# Designing a minibinder for a rhodanese-like protein

An exposed beta strand poses a double chemical problem: its backbone needs hydrogen-bond partners, while its greasy side chains need cover from water. The site considered here, on a rhodanese-like domain-containing protein from Oceanospirillaceae, combines such a strand with loops that mix polar and nonpolar groups. The binder is a 63-residue miniprotein. All structures and binding effects described here are computational predictions, with no experimental measurements behind them.

Target sequence: MKNNAIWLCLLMSSTVFAAPEPPATQWPGVELTEASLFSNAGYRIKRFRSPTPPTHEQATVIDTQTLLRMLAKQPDLPLIDVRPADITNGIFIYSAPHLSLPDSVWLPNVGKGVLDNDTTDYYRKHLTRLTEGDKNNPVVLFCRADCWMSWNAAKRAANWGYTQLYWYRDGIDGWEEADKTLVSVTPTLLGQE

Starting binder: MSEDERELAELIRSLVEKVLREAEENGPESLVRPFYFRFKDVDYKVVIRVNRDGSVTVELREI

Predicted starting complex, target first:
Amino acid sequence: MKNNAIWLCLLMSSTVFAAPEPPATQWPGVELTEASLFSNAGYRIKRFRSPTPPTHEQATVIDTQTLLRMLAKQPDLPLIDVRPADITNGIFIYSAPHLSLPDSVWLPNVGKGVLDNDTTDYYRKHLTRLTEGDKNNPVVLFCRADCWMSWNAAKRAANWGYTQLYWYRDGIDGWEEADKTLVSVTPTLLGQE
Amino acid sequence: MSEDERELAELIRSLVEKVLREAEENGPESLVRPFYFRFKDVDYKVVIRVNRDGSVTVELREI
Repeated sequence: MKNNAIWLCLLMSSTVFAAPEPPATQWPGVELTEASLFSNAGYRIKRFRSPTPPTHEQATVIDTQTLLRMLAKQPDLPLIDVRPADITNGIFIYSAPHLSLPDSVWLPNVGKGVLDNDTTDYYRKHLTRLTEGDKNNPVVLFCRADCWMSWNAAKRAANWGYTQLYWYRDGIDGWEEADKTLVSVTPTLLGQE
Repeated sequence: MSEDERELAELIRSLVEKVLREAEENGPESLVRPFYFRFKDVDYKVVIRVNRDGSVTVELREI
């Protein structure tokens, strides 16, 4: 039978490989501020996919409606997607088309709690580029709802002296809930630009 | 073969090795894995298939 494509389609529909990990715990009382969840410098280092606080000490939290009003006033407002990507041979690798906000810039992995030197330099370089070298120019940082990576990215930028940081807390999920279009975005190259 | 072609071939080889390790962990079932990446300002999709008979199929294209 020459219809191997049919079996490949069935393999795709059975994408139960690495199903999402079950919830780590069901017991109440787990504190989001437990010392084991944060580094000594205050960055989230564990359980990145968990409820985030409604506020941020070092950034302005915005929702989808506020972001839409901001974009209406400044269409070129930098929108930074910090969702992760794997790296193989210095190349960002991802398993599906990456759908994100229109005109957003995808800087993978900059929202991890501990950054190596290459990722630190990558984030610093592109923050400089996107703000045109002025740390008082605004940027928006996002990932998904219940995702600490954009919270971390905002905290790190604040510690580098950026003064107009907007944390789009609901991210992709808030955008989709408002029936807004997502577009395919490729990552900003590692090591260049 | 140019240096860019060699580097791309090395990347594809690394991805094949990742899929082969995953296939060994998951047992004798076939496995299909798509990957997307940008290399030298060109966007690519590669689909790597490990068939039940142990053969590997690699389909690389620009997108």

In the starting model, the binder's first helix lays Leu11 against target Thr88, Asn89 and Ile91, and Leu15 against target Thr88 and Ile93. Binder Glu10 and Ser14 hydrogen-bond to target Asn89. The binder's first strand meets the target from Phe35 through Phe39, pairing with the backbone of target Tyr94. A script chooses the mutations, and each design is built on the running best and compared with it.

1. What does F35R do in the binder's first strand? Result: it is predicted to be damaging, and the starting design remains the running best. Binder Phe35 rests against target Ile93, and arginine keeps that contact, although the binder shifts on the target. A charged side chain is a less natural partner for isoleucine, but the retained contact leaves the cause of the loss unclear.

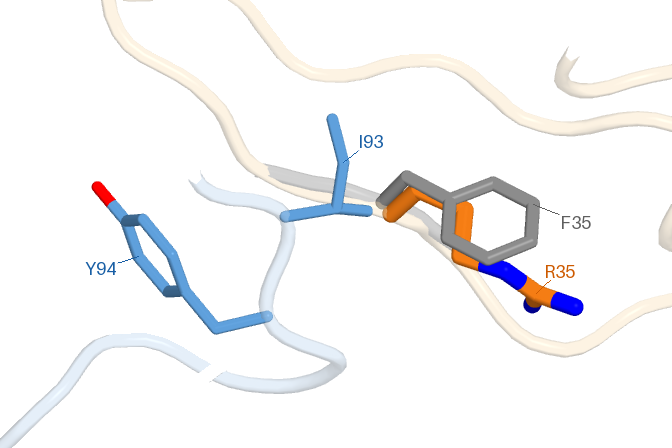
F35R beside target Ile93 and Tyr94, with the old side chain in gray, the new one in orange and target residues in blue. Here and below, any dashes link polar atoms that lie close in one sampled model; a bond that most other predictions lack is treated as absent in the text.

2. How does P34T, one position earlier in that strand, fare? Result: the calculation sees little difference, so the running best stands. Binder Pro34 only grazes target Tyr94 and Ser95, and threonine does the same. Removing the proline ring frees the backbone and supplies an amide hydrogen, but no firmer contact follows.

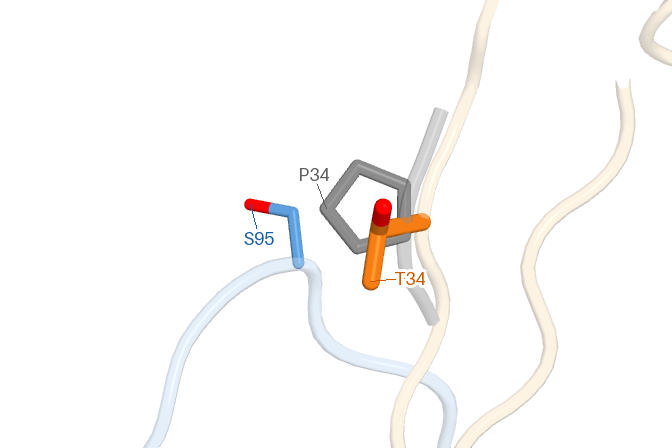
P34T shown with target Ser95.

3. What follows from E10S in the binder's first helix? Result: it is predicted to be tolerated, with no clear gain, and is not kept. Binder Glu10 hydrogen-bonds to target Asn89 through its backbone. Serine preserves that bond and also engages Asn89 with its hydroxyl. The binder repositions, and its Lys18 forms a salt bridge with target Asp86. These added polar contacts may only repay the cost of displacing water.

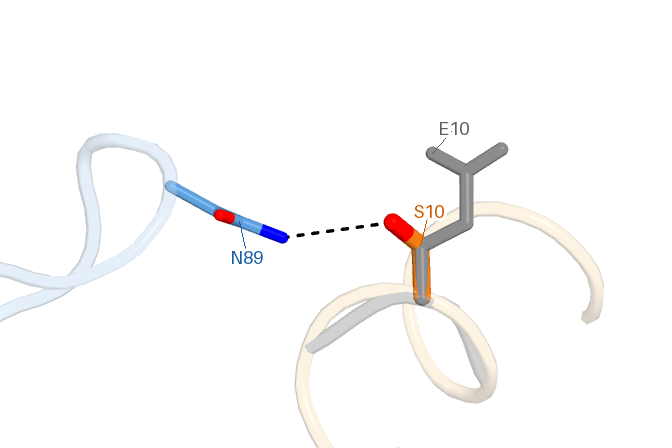
E10S with target Asn89, the old binder laid onto the new pose.

4. Does R49H in the binder's second strand make a difference? Result: it is predicted to be neutral, leaving the running best unchanged. Neither the long, positive arginine nor the shorter histidine makes a lasting contact with the target. The binder's placement changes, but to no evident benefit or cost.

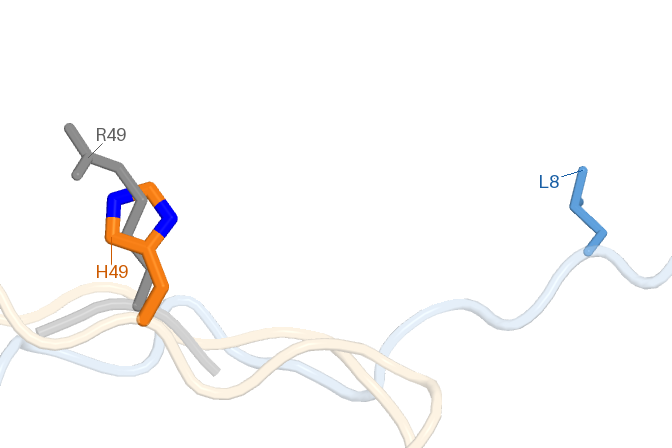
R49H shown with target Leu8.

5. What about V42T, also in the second strand? Result: a predicted gain makes this design the running best. Threonine keeps valine's branched shape, which suits a strand, while exchanging a methyl group for a hydroxyl. Neither residue consistently touches the target, so direct contacts do not explain the improvement. The binder does settle differently, which suggests an indirect effect.

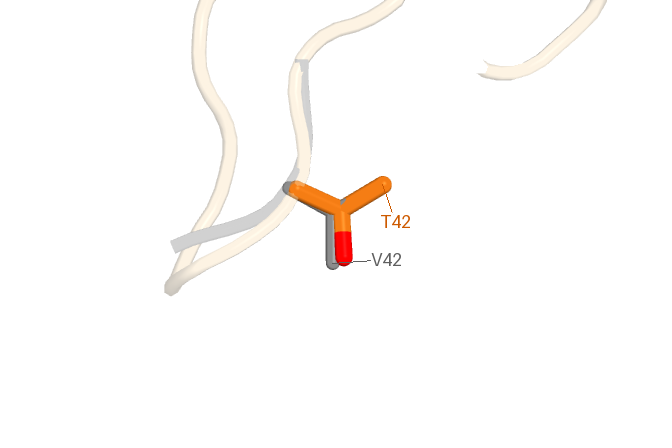
V42T with the old binder laid onto the new pose and no target residue close enough to draw.

6. How does F35R behave now that the binder carries Thr42? Result: this time it is predicted to be tolerated, though it brings no advantage and is not carried forward. Phenylalanine and arginine again both lie against target Ile93, the arginine perhaps using the hydrocarbon part of its side chain. The contrast with design 1 suggests that the cost of this mutation depends on the rest of the binder.

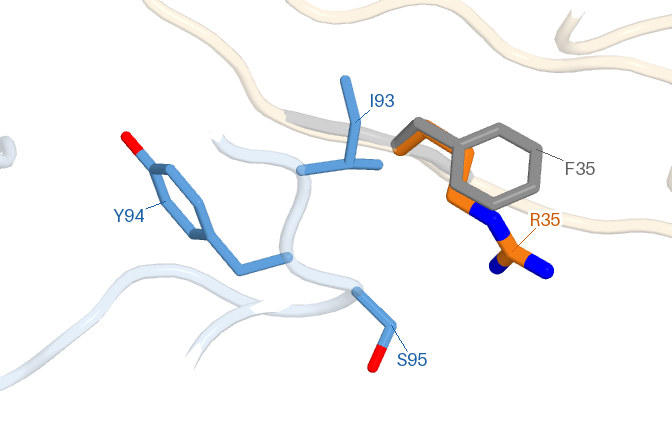
F35R with target Ile93, Tyr94 and Ser95.

7. What is the effect of R49K in the second strand? Result: the prediction is essentially unchanged, and the V42T design remains the running best. Lysine keeps the positive charge but carries it on a smaller amine group. Like arginine and histidine, it finds no regular partner on the target, which probably explains why the choice matters so little.

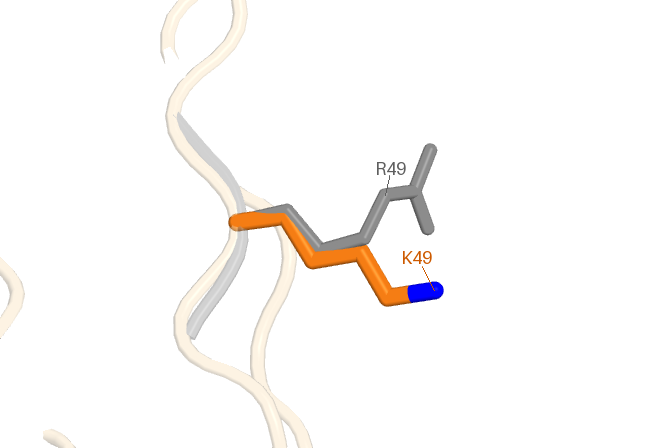
R49K with the old binder overlaid on the new pose and no target residue within drawing range.

8. What happens with Y36L in the first strand? Result: it is disfavored by the calculation, so tyrosine stays. Binder Tyr36 pairs backbone to backbone with target Tyr94 and spreads across target Tyr94, Ser95, Ala96 and Pro97. Leucine retains the backbone bond and much of the packing, but loses Ser95. The binder also moves, and its Asp43 loses touch with target Thr186. A broad, flat ring plausibly covers this stretch better than a branched aliphatic group.

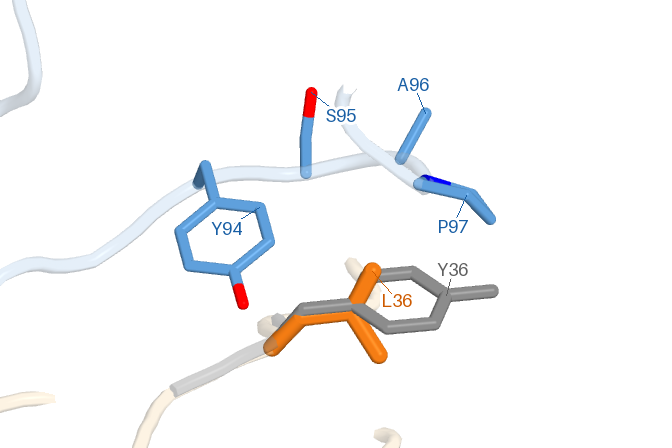
Y36L with target Tyr94, Ser95, Ala96 and Pro97.

9. How does D43E in the second strand compare? Result: it is predicted to be advantageous, and V42T/D43E becomes the running best. Binder Asp43 sits against target Thr186. Glutamate keeps that contact and, being a methylene longer, also reaches target Tyr94 with a hydrogen bond. Meanwhile, binder Arg38 trades its hydrogen bond with target Thr186 for packing there and bonds to the backbone of target Pro187, while binder Phe39 leaves target Ile91. The new polar arrangement appears to outweigh what is given up.

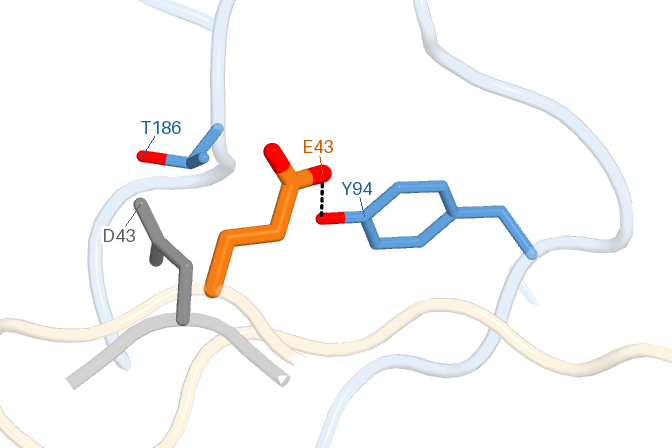
D43E with target Tyr94 and Thr186.

10. What does R38F bring to the first strand? Result: a large predicted loss, so the running best keeps arginine. Binder Arg38 lies along target Thr186 and Leu189 and hydrogen-bonds to the backbone of target Pro187. Phenylalanine, whose ring cannot donate such a bond, retains only Leu189. Elsewhere, binder Lys18 gains a hydrogen bond to target Thr88 and binder Phe39 returns to target Ile91, without making up the difference. This loop seems to call for both reach and a polar tip.

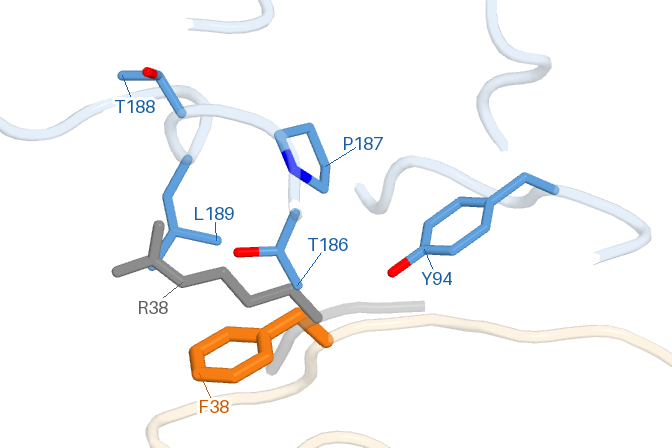
R38F with target Tyr94, Thr186, Pro187, Thr188 and Leu189.

11. Does reversing a charge in the first helix with R13E matter? Result: the calculation favors neither version, and the mutation is left behind. Binder Arg13 has no persistent contact with the target, and glutamate acquires none. The charge is probably too exposed to solvent to have much influence on the interface.

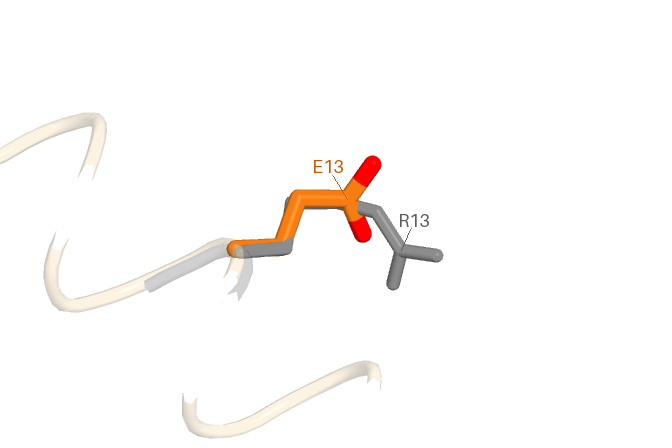
R13E, with no target residue near enough to be drawn.

12. What comes of N26K, farther along that helix? Result: there is no appreciable predicted change, so the running best holds. A neutral amide gives way to a longer, positively charged side chain. Lysine could in principle form a salt bridge, but neither residue engages the target in a sustained way.

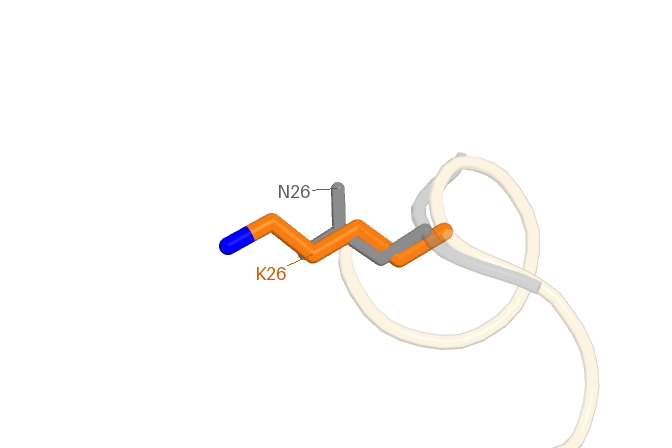
N26K, with no target residue within drawing range.

13. How does the first helix take A9M? Result: the mutation is predicted to be tolerated, but offers no gain and is not adopted. Methionine has much more nonpolar surface than alanine, which generally helps when there is somewhere to bury it. Here, neither side chain settles against the target.

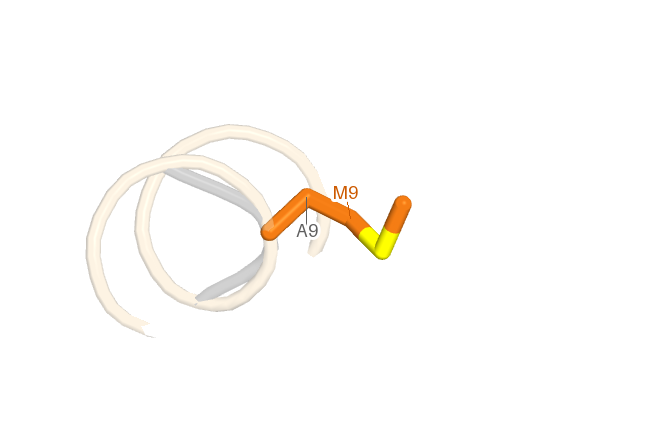
A9M, with no target residue close enough to show.

14. What does E10S do on the V42T/D43E background? Result: it again comes out about level in the calculation, and binder Glu10 stays. As in design 3, serine keeps the backbone hydrogen bond to target Asn89 and adds a side-chain bond to the same residue. An extra hydrogen bond in a model need not mean stronger predicted binding.

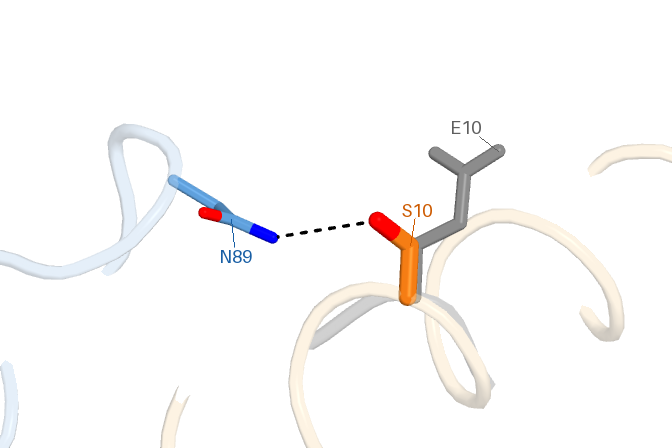
E10S shown with target Asn89.

15. What is the effect of Y36F in the first strand? Result: it is predicted to be neutral, and the running best retains tyrosine. Phenylalanine preserves the backbone pairing with target Tyr94 and the contacts with target Tyr94, Ser95, Ala96 and Pro97. Set beside the loss with leucine, this suggests that the aromatic ring does the useful work and the hydroxyl is dispensable.

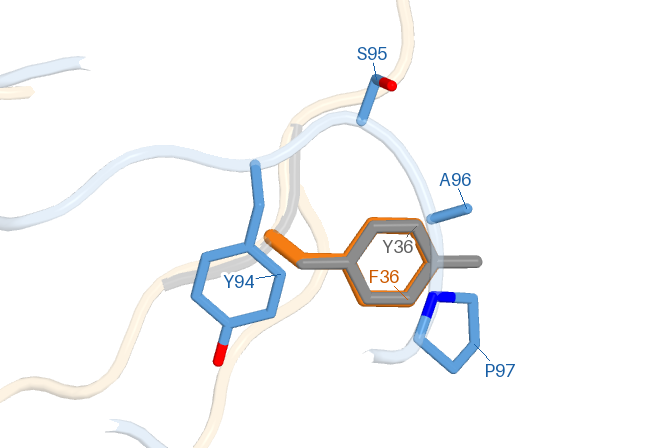
Y36F with target Tyr94, Ser95, Ala96 and Pro97.

The best design overall is V42T/D43E, a large predicted gain over the start, and its interface is modelled with confidence.

Final binder: MSEDERELAELIRSLVEKVLREAEENGPESLVRPFYFRFKDTEYKVVIRVNRDGSVTVELREI

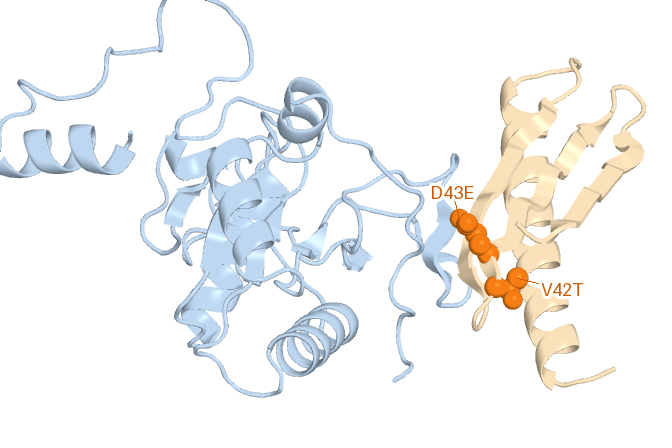
The final complex, with the target in pale blue, the binder in pale orange and the side chains changed by V42T/D43E as orange spheres.

The predictions favor a binder that covers the target's exposed strand and makes polar contacts around it. In the best model, binder Leu11, Leu15, Phe35 and Phe37 provide nonpolar cover for target Ile91 and Ile93. Binder Ser14 and the backbone at position 10 hold target Asn89, while binder Lys18 leans on target Thr88. Of these positions, only 10 and 35 are tested: the first accepts glutamate or serine, and arginine at the second is neutral at best.

The clearest predicted preferences lie at binder positions 36, 38 and 43. Position 36 favors an aromatic ring, tyrosine or phenylalanine, over target Tyr94 through Pro97. Position 38 favors arginine, which can lie along the target's Thr186 to Leu189 loop and donate a hydrogen bond to its backbone. Position 43 favors glutamate, long enough to reach target Tyr94. Threonine is also preferred to valine at binder position 42, for reasons the contacts do not reveal.

The calculations argue against replacing the ring at binder position 36 with leucine and, most strongly, against replacing binder Arg38 with phenylalanine. They find little to gain from the mutations tried at binder positions 9, 13, 26, 34 and 49, which make slight or no lasting contact with the target.